Client: What are we starting with?

Consultant: The target is a family 25 carbohydrate-binding module from Mahella: MVLNNDISTSDAIAVEPVPITPGERVIIRYKGFLSDEQAQDIYAHVGYGPNDNWQDVQDVKLQNSFNGWQGTVDIKHGGRFNICFKDNNSRWDNNYGHNWSYEIHNGSRR

The starting minibinder is: SLQQQIQQAKRQMEKYRQQLRAARAKLKAEGKGDDLMEDPNYARISEKAVFYYYEYRRLLAQQ

Structure prediction before any mutation:
């Protein structure tokens, strides 16, 4: 069935800047599963907090370009920033269950 | 070998992509198109399709 427990998907997504701080705007770029499934519209589905209990969930419509799908998010909270993707046909890329999760750093931006 | 791993991953990826398309079509015909991930069978197939897509992609990068 599953031959590998986990695989790297870091090439499918880029989040800039890293580290992430509250109040800044981050860019999300996506070139993963949904892009190769020729989705017409892709959304970043984002939230805050523990990866198994997201708060303040929102969908951000991405723009398609030769560099992949791209959008921006204004970071509203501290803690963790969690991302997965969906298309206009209710297909999802949640990194086969892991999502993409980033620490939000509060100490250097008061 | 790497080539054998690539072909195995490609076969699994294609298998689950076909199953995913079929499962989606069936659920949409049943009026469940807005809640695909709530169907356990669909969710399982979706996870596999995504996993083997990234596995195939990873193996190709080693070529």
């Amino acid at each position: 069935m599953v031959l590998n427990n986990d695989i790297s998907t870091s090439d499918a997504i880029a989040v800039e800047p890293v580290p992430i701080t509250p109040g800044e705007r981050v860019i999300i770029r996506y070139k993963g599963f949904l892009s190769d499934e020729q989705a017409q519209d892709i959304y970043a589905h984002v939230g805050y907090g523990p990866n198994d209990n997201w708060q303040d969930v929102q969908d951000v419509k991405l723009q398609n370009s030769f560099n992949g799908w791209q959008g921006t998010v204004d970071i509203k909270h501290g803690g963790r920033f969690n991302i997965c993707f969906k298309d206009n046909n209710s297909r999802w890329d949640n990194n086969y269950g892991h999502n993409w999760s980033y620490e939000i750093h509060n100490g250097s931006r008061r | 070998s790497l080539q054998q791993q690539i072909q195995q991953a490609k076969r699994q990826m294609e298998k689950y992509r076909q199953q995913l398309r079929a499962a989606r079509a069936k659920l949409k015909a049943e009026g469940k198109g807005d809640d695909l991930m709530e169907d356990p069978n669909y969710a399982r197939i979706s996870e596999k399709a995504v996993f083997y897509y990234y596995e195939y992609r990873r193996l190709l990068a080693q070529q």

Structures and binding effects are all predictions and may be mistaken. The binder's second helix lays Val50, Phe51, Tyr53 and Tyr54 across the target surface around Phe33 and Tyr96. On its first helix, Arg17 forms a salt bridge with target Glu37, and Arg24 hydrogen-bonds to target Asn89.

Client: What should changing aspartate 34 to serine and phenylalanine 51 to isoleucine do to target engagement?

Consultant: Probably weaken it. The smaller Ile51 keeps target Tyr96 but loses target Val2 and Ile7, while loop position 34 only grazes target Ser90 either way. Other contacts shift too, so the cause is uncertain. We keep the starting design.

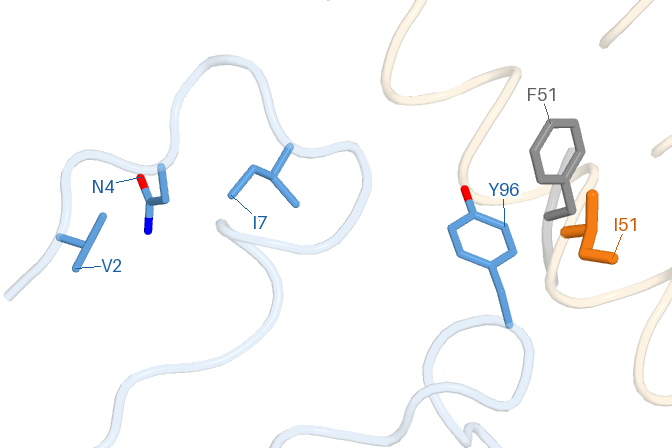
Phenylalanine 51 to isoleucine near target Val2, Ile7 and Tyr96, with the old side chain gray, the new orange and target residues blue. These views use one predicted model apiece and draw its polar contacts as dashes; the text goes by what most predictions agree on, which may be fewer bonds.

Client: Do valine 50 to isoleucine and phenylalanine 51 to tyrosine cost us any binding?

Consultant: No, a gain is predicted. Ile50, one carbon larger, keeps target Phe33 and Tyr96 and also reaches Asp93 and Asn95, suggesting a snugger fit. Tyr51 touches only target Tyr96, as Ile51 did, so losing the other contacts need not hurt. This pair gives us the working design.

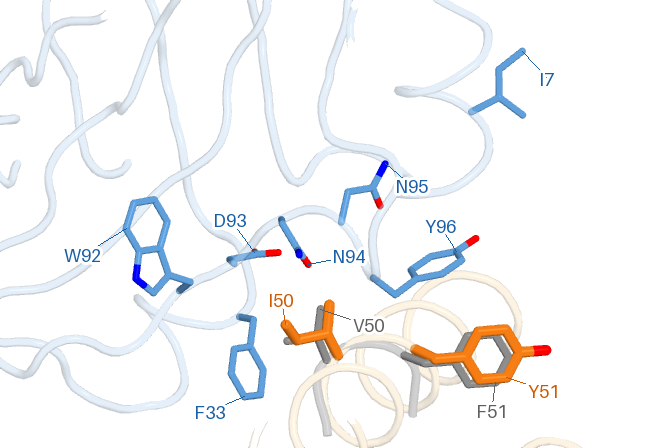
Valine 50 to isoleucine and phenylalanine 51 to tyrosine near target Phe33, Asp93, Asn95 and Tyr96.

Client: Which way would leucine 20 to alanine and tyrosine 54 to glutamate move binding?

Consultant: Sharply downward in the prediction, with no reliable placement on the target. Leu20 rests against target Phe33, and Tyr54 hydrogen-bonds to that residue's backbone and to target Asp93. Alanine offers less packing surface, and glutamate may repel the aspartate.

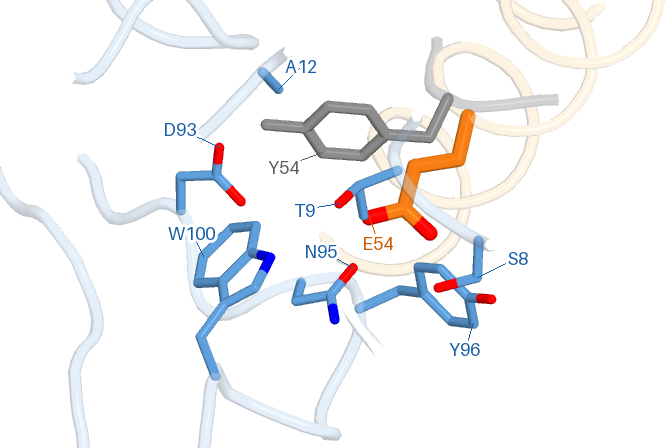
Tyrosine 54 to glutamate, overlaid on the earlier pose near target Ala12, Asp93 and Trp100.

Client: With aspartate 34 to asparagine and tyrosine 42 to glutamate, is binding more or less avid?

Consultant: Much less avid, the prediction says. Position 34 still skims target Ser90, position 42 gives up a marginal touch on target Arg91, and binder Leu20 leaves target Phe33. These small changes hardly explain the drop.

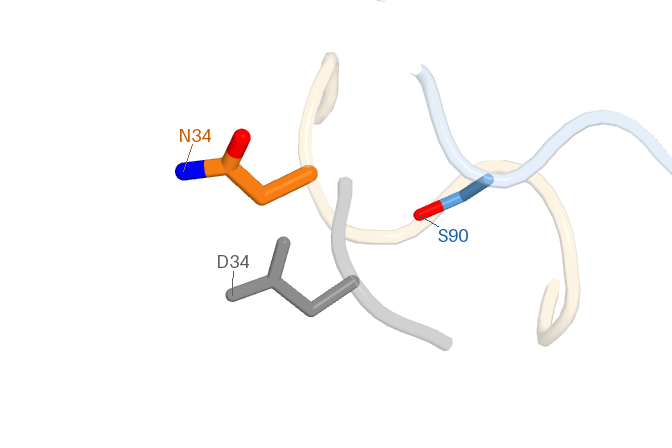
Aspartate 34 to asparagine beside target Ser90.

Client: What do you expect from alanine 22 to glutamine and isoleucine 50 to arginine?

Consultant: Probably far weaker engagement, and no dependable pose. Ala22 has no lasting target contact, whereas Ile50 nestles between target Phe33 and Tyr96. A long, charged arginine there is the likelier problem.

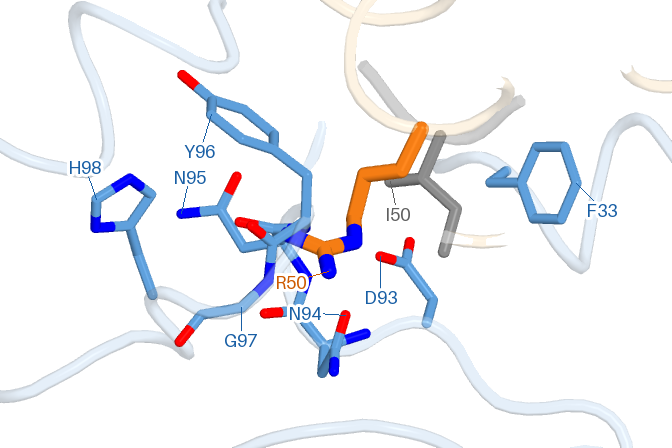
Isoleucine 50 to arginine, overlaid on the earlier pose near target Phe33, Asp93 and Tyr96.

Client: Is there a cost to leucine 20 to valine with isoleucine 50 to phenylalanine?

Consultant: Yes, a heavy predicted loss, with the pose unresolved. Both residues being replaced contact target Phe33. Valine may fall short of it, or the rigid ring may crowd the space Ile50 fills.

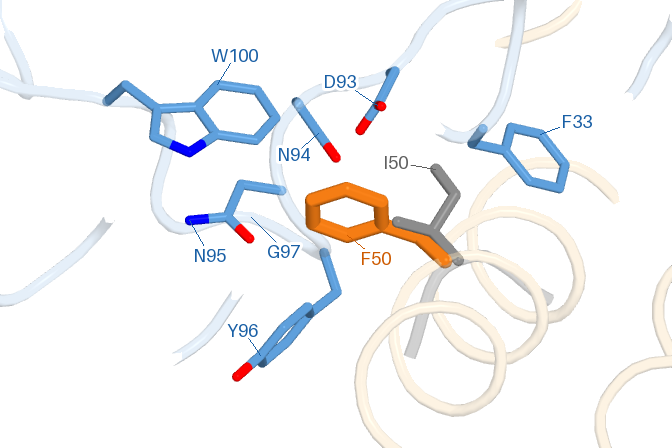
Isoleucine 50 to phenylalanine, overlaid on the earlier pose near target Phe33, Asn95 and Tyr96.

Client: Where would arginine 17 to asparagine and aspartate 34 to arginine take binding?

Consultant: Far downward, as modelled, leaving no trustworthy pose. Neutral asparagine cannot keep Arg17's salt bridge to target Glu37. The charge reversal at position 34, near target Ser90, could also contribute.

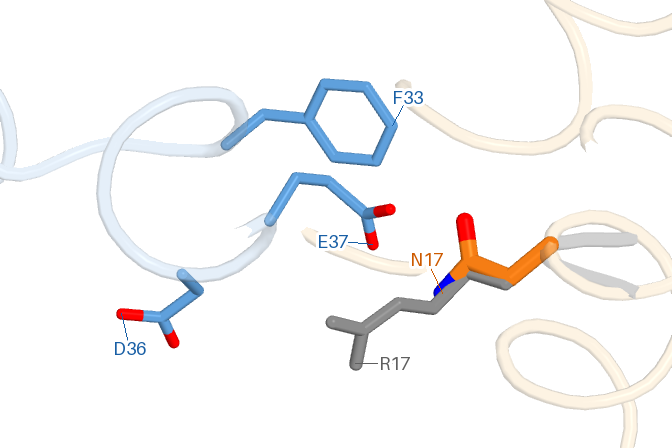
Arginine 17 to asparagine, overlaid on the earlier pose near target Asp36 and Glu37.

Client: How avid is the variant with tyrosine 51 to asparagine and arginine 57 to lysine?

Consultant: Far less avid by prediction, and its placement is uncertain. Asparagine removes the ring lying against target Tyr96. Arg57 pairs with target Asp11 and hydrogen-bonds to the target's Lys31 backbone; lysine retains the charge but may not manage both.

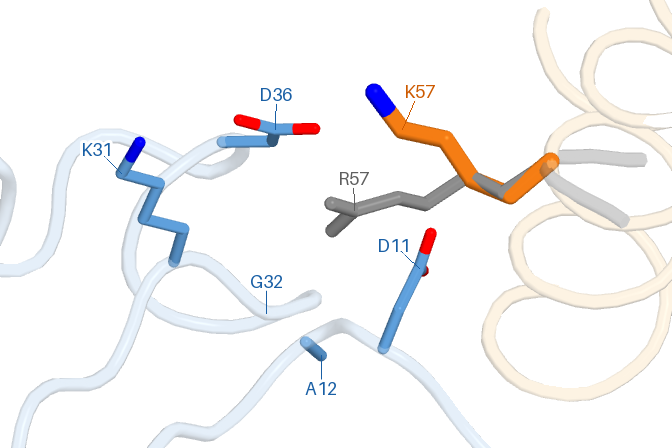
Arginine 57 to lysine near target Asp11, Ala12 and Lys31.

Client: How would engagement respond to lysine 15 to glutamine and alanine 49 to leucine?

Consultant: It probably strengthens. Position 15 has no stable target contact either way, while Leu49 offers target Phe33 more hydrophobic surface than alanine, a plausible benefit. Binder Glu47 also gains a hydrogen bond to target Asn94, though binder Leu20 leaves Phe33. Both substitutions join the working design.

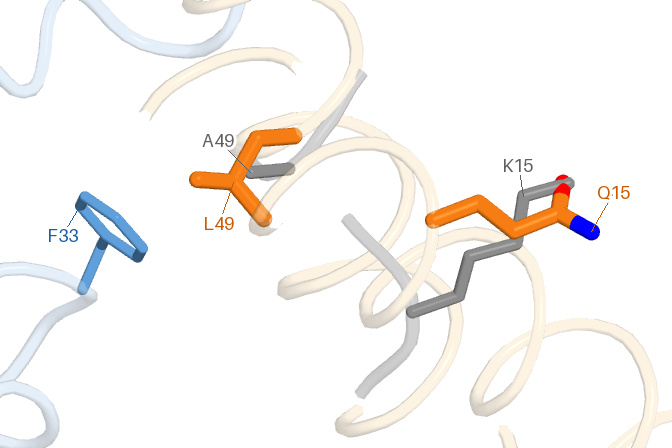
Alanine 49 to leucine and lysine 15 to glutamine, shown with target Phe33.

Client: Do we give up anything with arginine 24 to valine and glutamate 47 to aspartate?

Consultant: Yes, binding is predicted to fall. Val24 loses arginine's hydrogen bonds to target Asn89. The shorter Asp47 still bonds to target Asn94 and touches Tyr96, but no longer packs against Asn94 or Gly97. Either could be responsible.

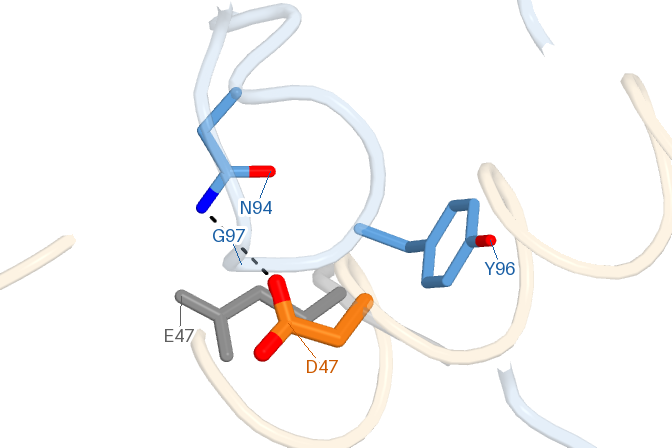
Glutamate 47 to aspartate near target Asn94, Tyr96 and Gly97.

Client: In what direction do tyrosine 54 to phenylalanine and glutamine 62 to arginine shift binding?

Consultant: Steeply down in the prediction, without a credible pose. Gln62 makes no regular target contact. Phenylalanine keeps Tyr54's ring but lacks its hydroxyl, which suggests that the hydrogen bonds to target Asp93 and the Phe33 backbone matter.

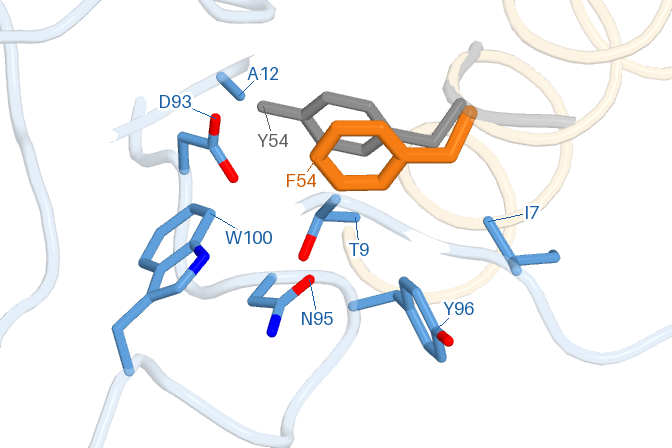
Tyrosine 54 to phenylalanine, overlaid on the earlier pose near target Thr9, Ala12 and Asp93.

Client: Would arginine 17 to lysine with arginine 24 to valine bind less or more avidly?

Consultant: More avidly, by prediction. Lys17 preserves the salt bridge to target Glu37. Val24 trades target Asn89 for packing against Ser90, which binder Lys28, Leu36 and Tyr42 now also contact, while binder Glu47 releases target Asn94. Valine's presence here points to Asp47 as the likelier liability earlier. The working design takes both substitutions.

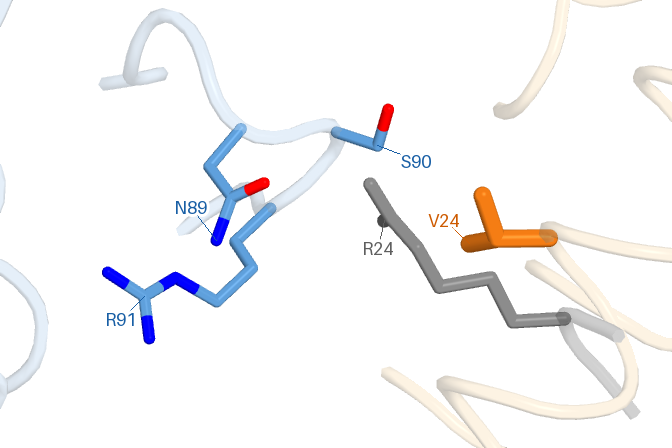
Arginine 24 to valine near target Asn89, Ser90 and Arg91.

Client: What is the forecast for glutamate 47 to aspartate with tyrosine 53 to leucine?

Consultant: Probably much weaker engagement, with no settled pose. Tyr53 covers target Gly32 and Phe33 and hydrogen-bonds to target Asp36, which leucine's side chain cannot do. Shortening Glu47, beside target Tyr96, may add to the loss.

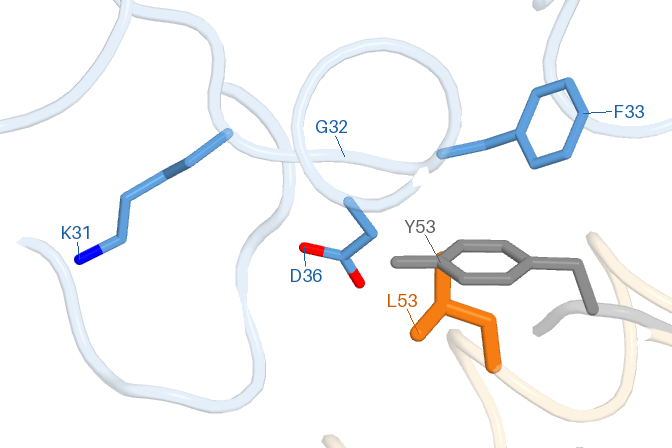
Tyrosine 53 to leucine near target Gly32, Phe33 and Asp36.

Client: Do alanine 43 to leucine and glutamate 55 to leucine carry a penalty?

Consultant: No, predicted binding roughly holds. Leu55 leans on target Ile7 as glutamate does, so the charge seems dispensable, and Leu43 only brushes target Asn94. With no clear gain, the working design stands.

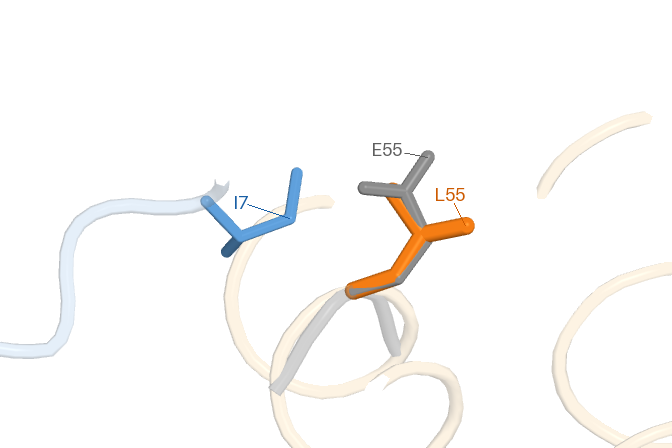
Glutamate 55 to leucine beside target Ile7.

Client: Which way does binding go with tyrosine 54 to arginine and glutamate 55 to leucine?

Consultant: Far downward, as computed, with no convincing pose. Leu55 is tolerated in the previous round, which implicates Arg54. Despite a charge complementary to target Asp93, arginine presumably cannot reproduce tyrosine's fit against target Thr9, Ala12 and Gly32.

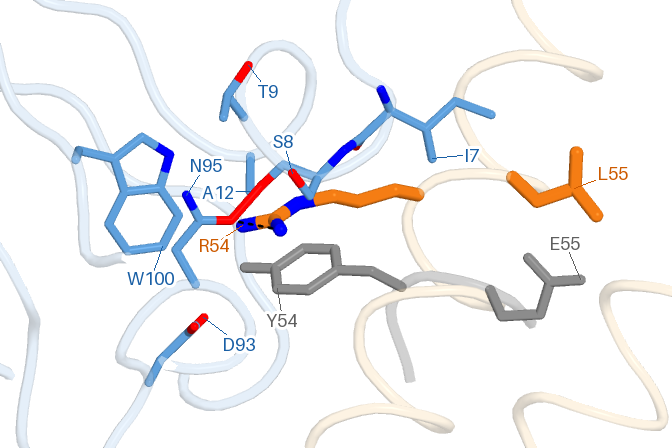
Tyrosine 54 to arginine and glutamate 55 to leucine near target Ile7, Ala12 and Asp93.

Client: And leucine 36 to isoleucine with arginine 57 to glycine: more avid or less?

Consultant: Much less avid in the prediction, and the binder sits differently. Position 36 moves from target Ser90 to Gln38. Gly57 merely grazes target Thr9 and Ser10, losing arginine's salt bridge to Asp11 and its bonds to the target backbone. Glycine may also loosen the helix.

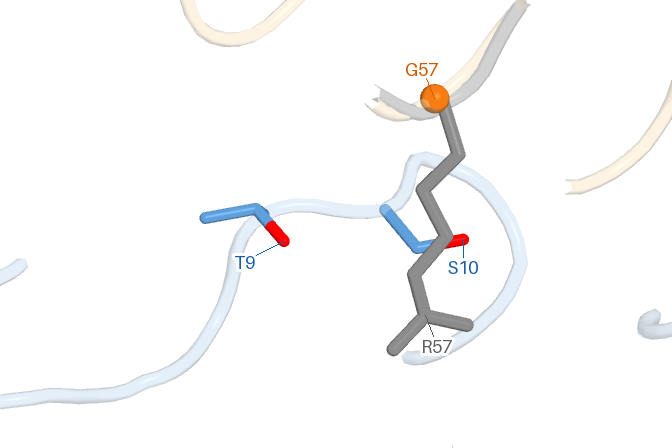
Arginine 57 to glycine near target Thr9 and Ser10, with the old binder overlaid on the new pose.

Client: Which design comes out best?

Consultant: The one carrying Gln15, Lys17, Val24, Leu49, Ile50 and Tyr51, predicted to bind far better than the start, with a confidently modelled interface: SLQQQIQQAKRQMEQYKQQLRAAVAKLKAEGKGDDLMEDPNYARISEKLIYYYYEYRRLLAQQ

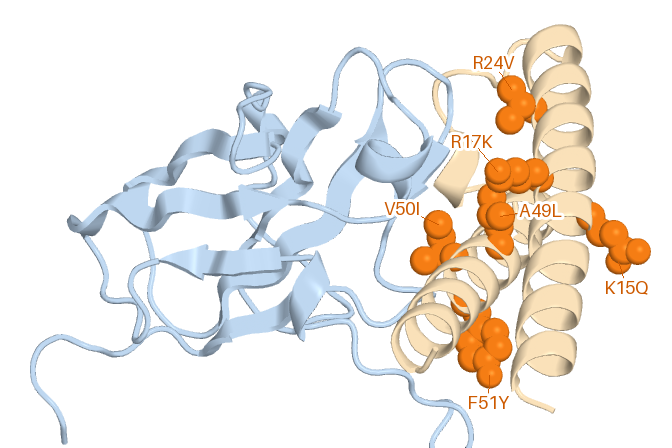
The final complex, with the target pale blue, the binder pale orange and side chains differing from the start as orange spheres.

Client: So what does this target want from a binder?

Consultant: The predictions favor a core on the binder's second helix: leucine at 49 against target Phe33, isoleucine at 50 between Phe33 and Tyr96, and an aromatic ring at 51 against Tyr96. They favor tyrosines at 53 and 54, hydrogen-bonding to target Asp36 and Asp93 respectively. Around that core, they prefer a positive charge at 17 for target Glu37, arginine at 57 for target Asp11 and nearby backbone, and valine at 24 beside target Ser90. Positions 43 and 55 appear more forgiving.

They argue against replacing Tyr53, Tyr54 or Arg57, putting charge or a bulky ring at 50, shortening Glu47 or removing the charge at 17. Because the substitutions come in pairs, these preferences for individual positions remain inferences.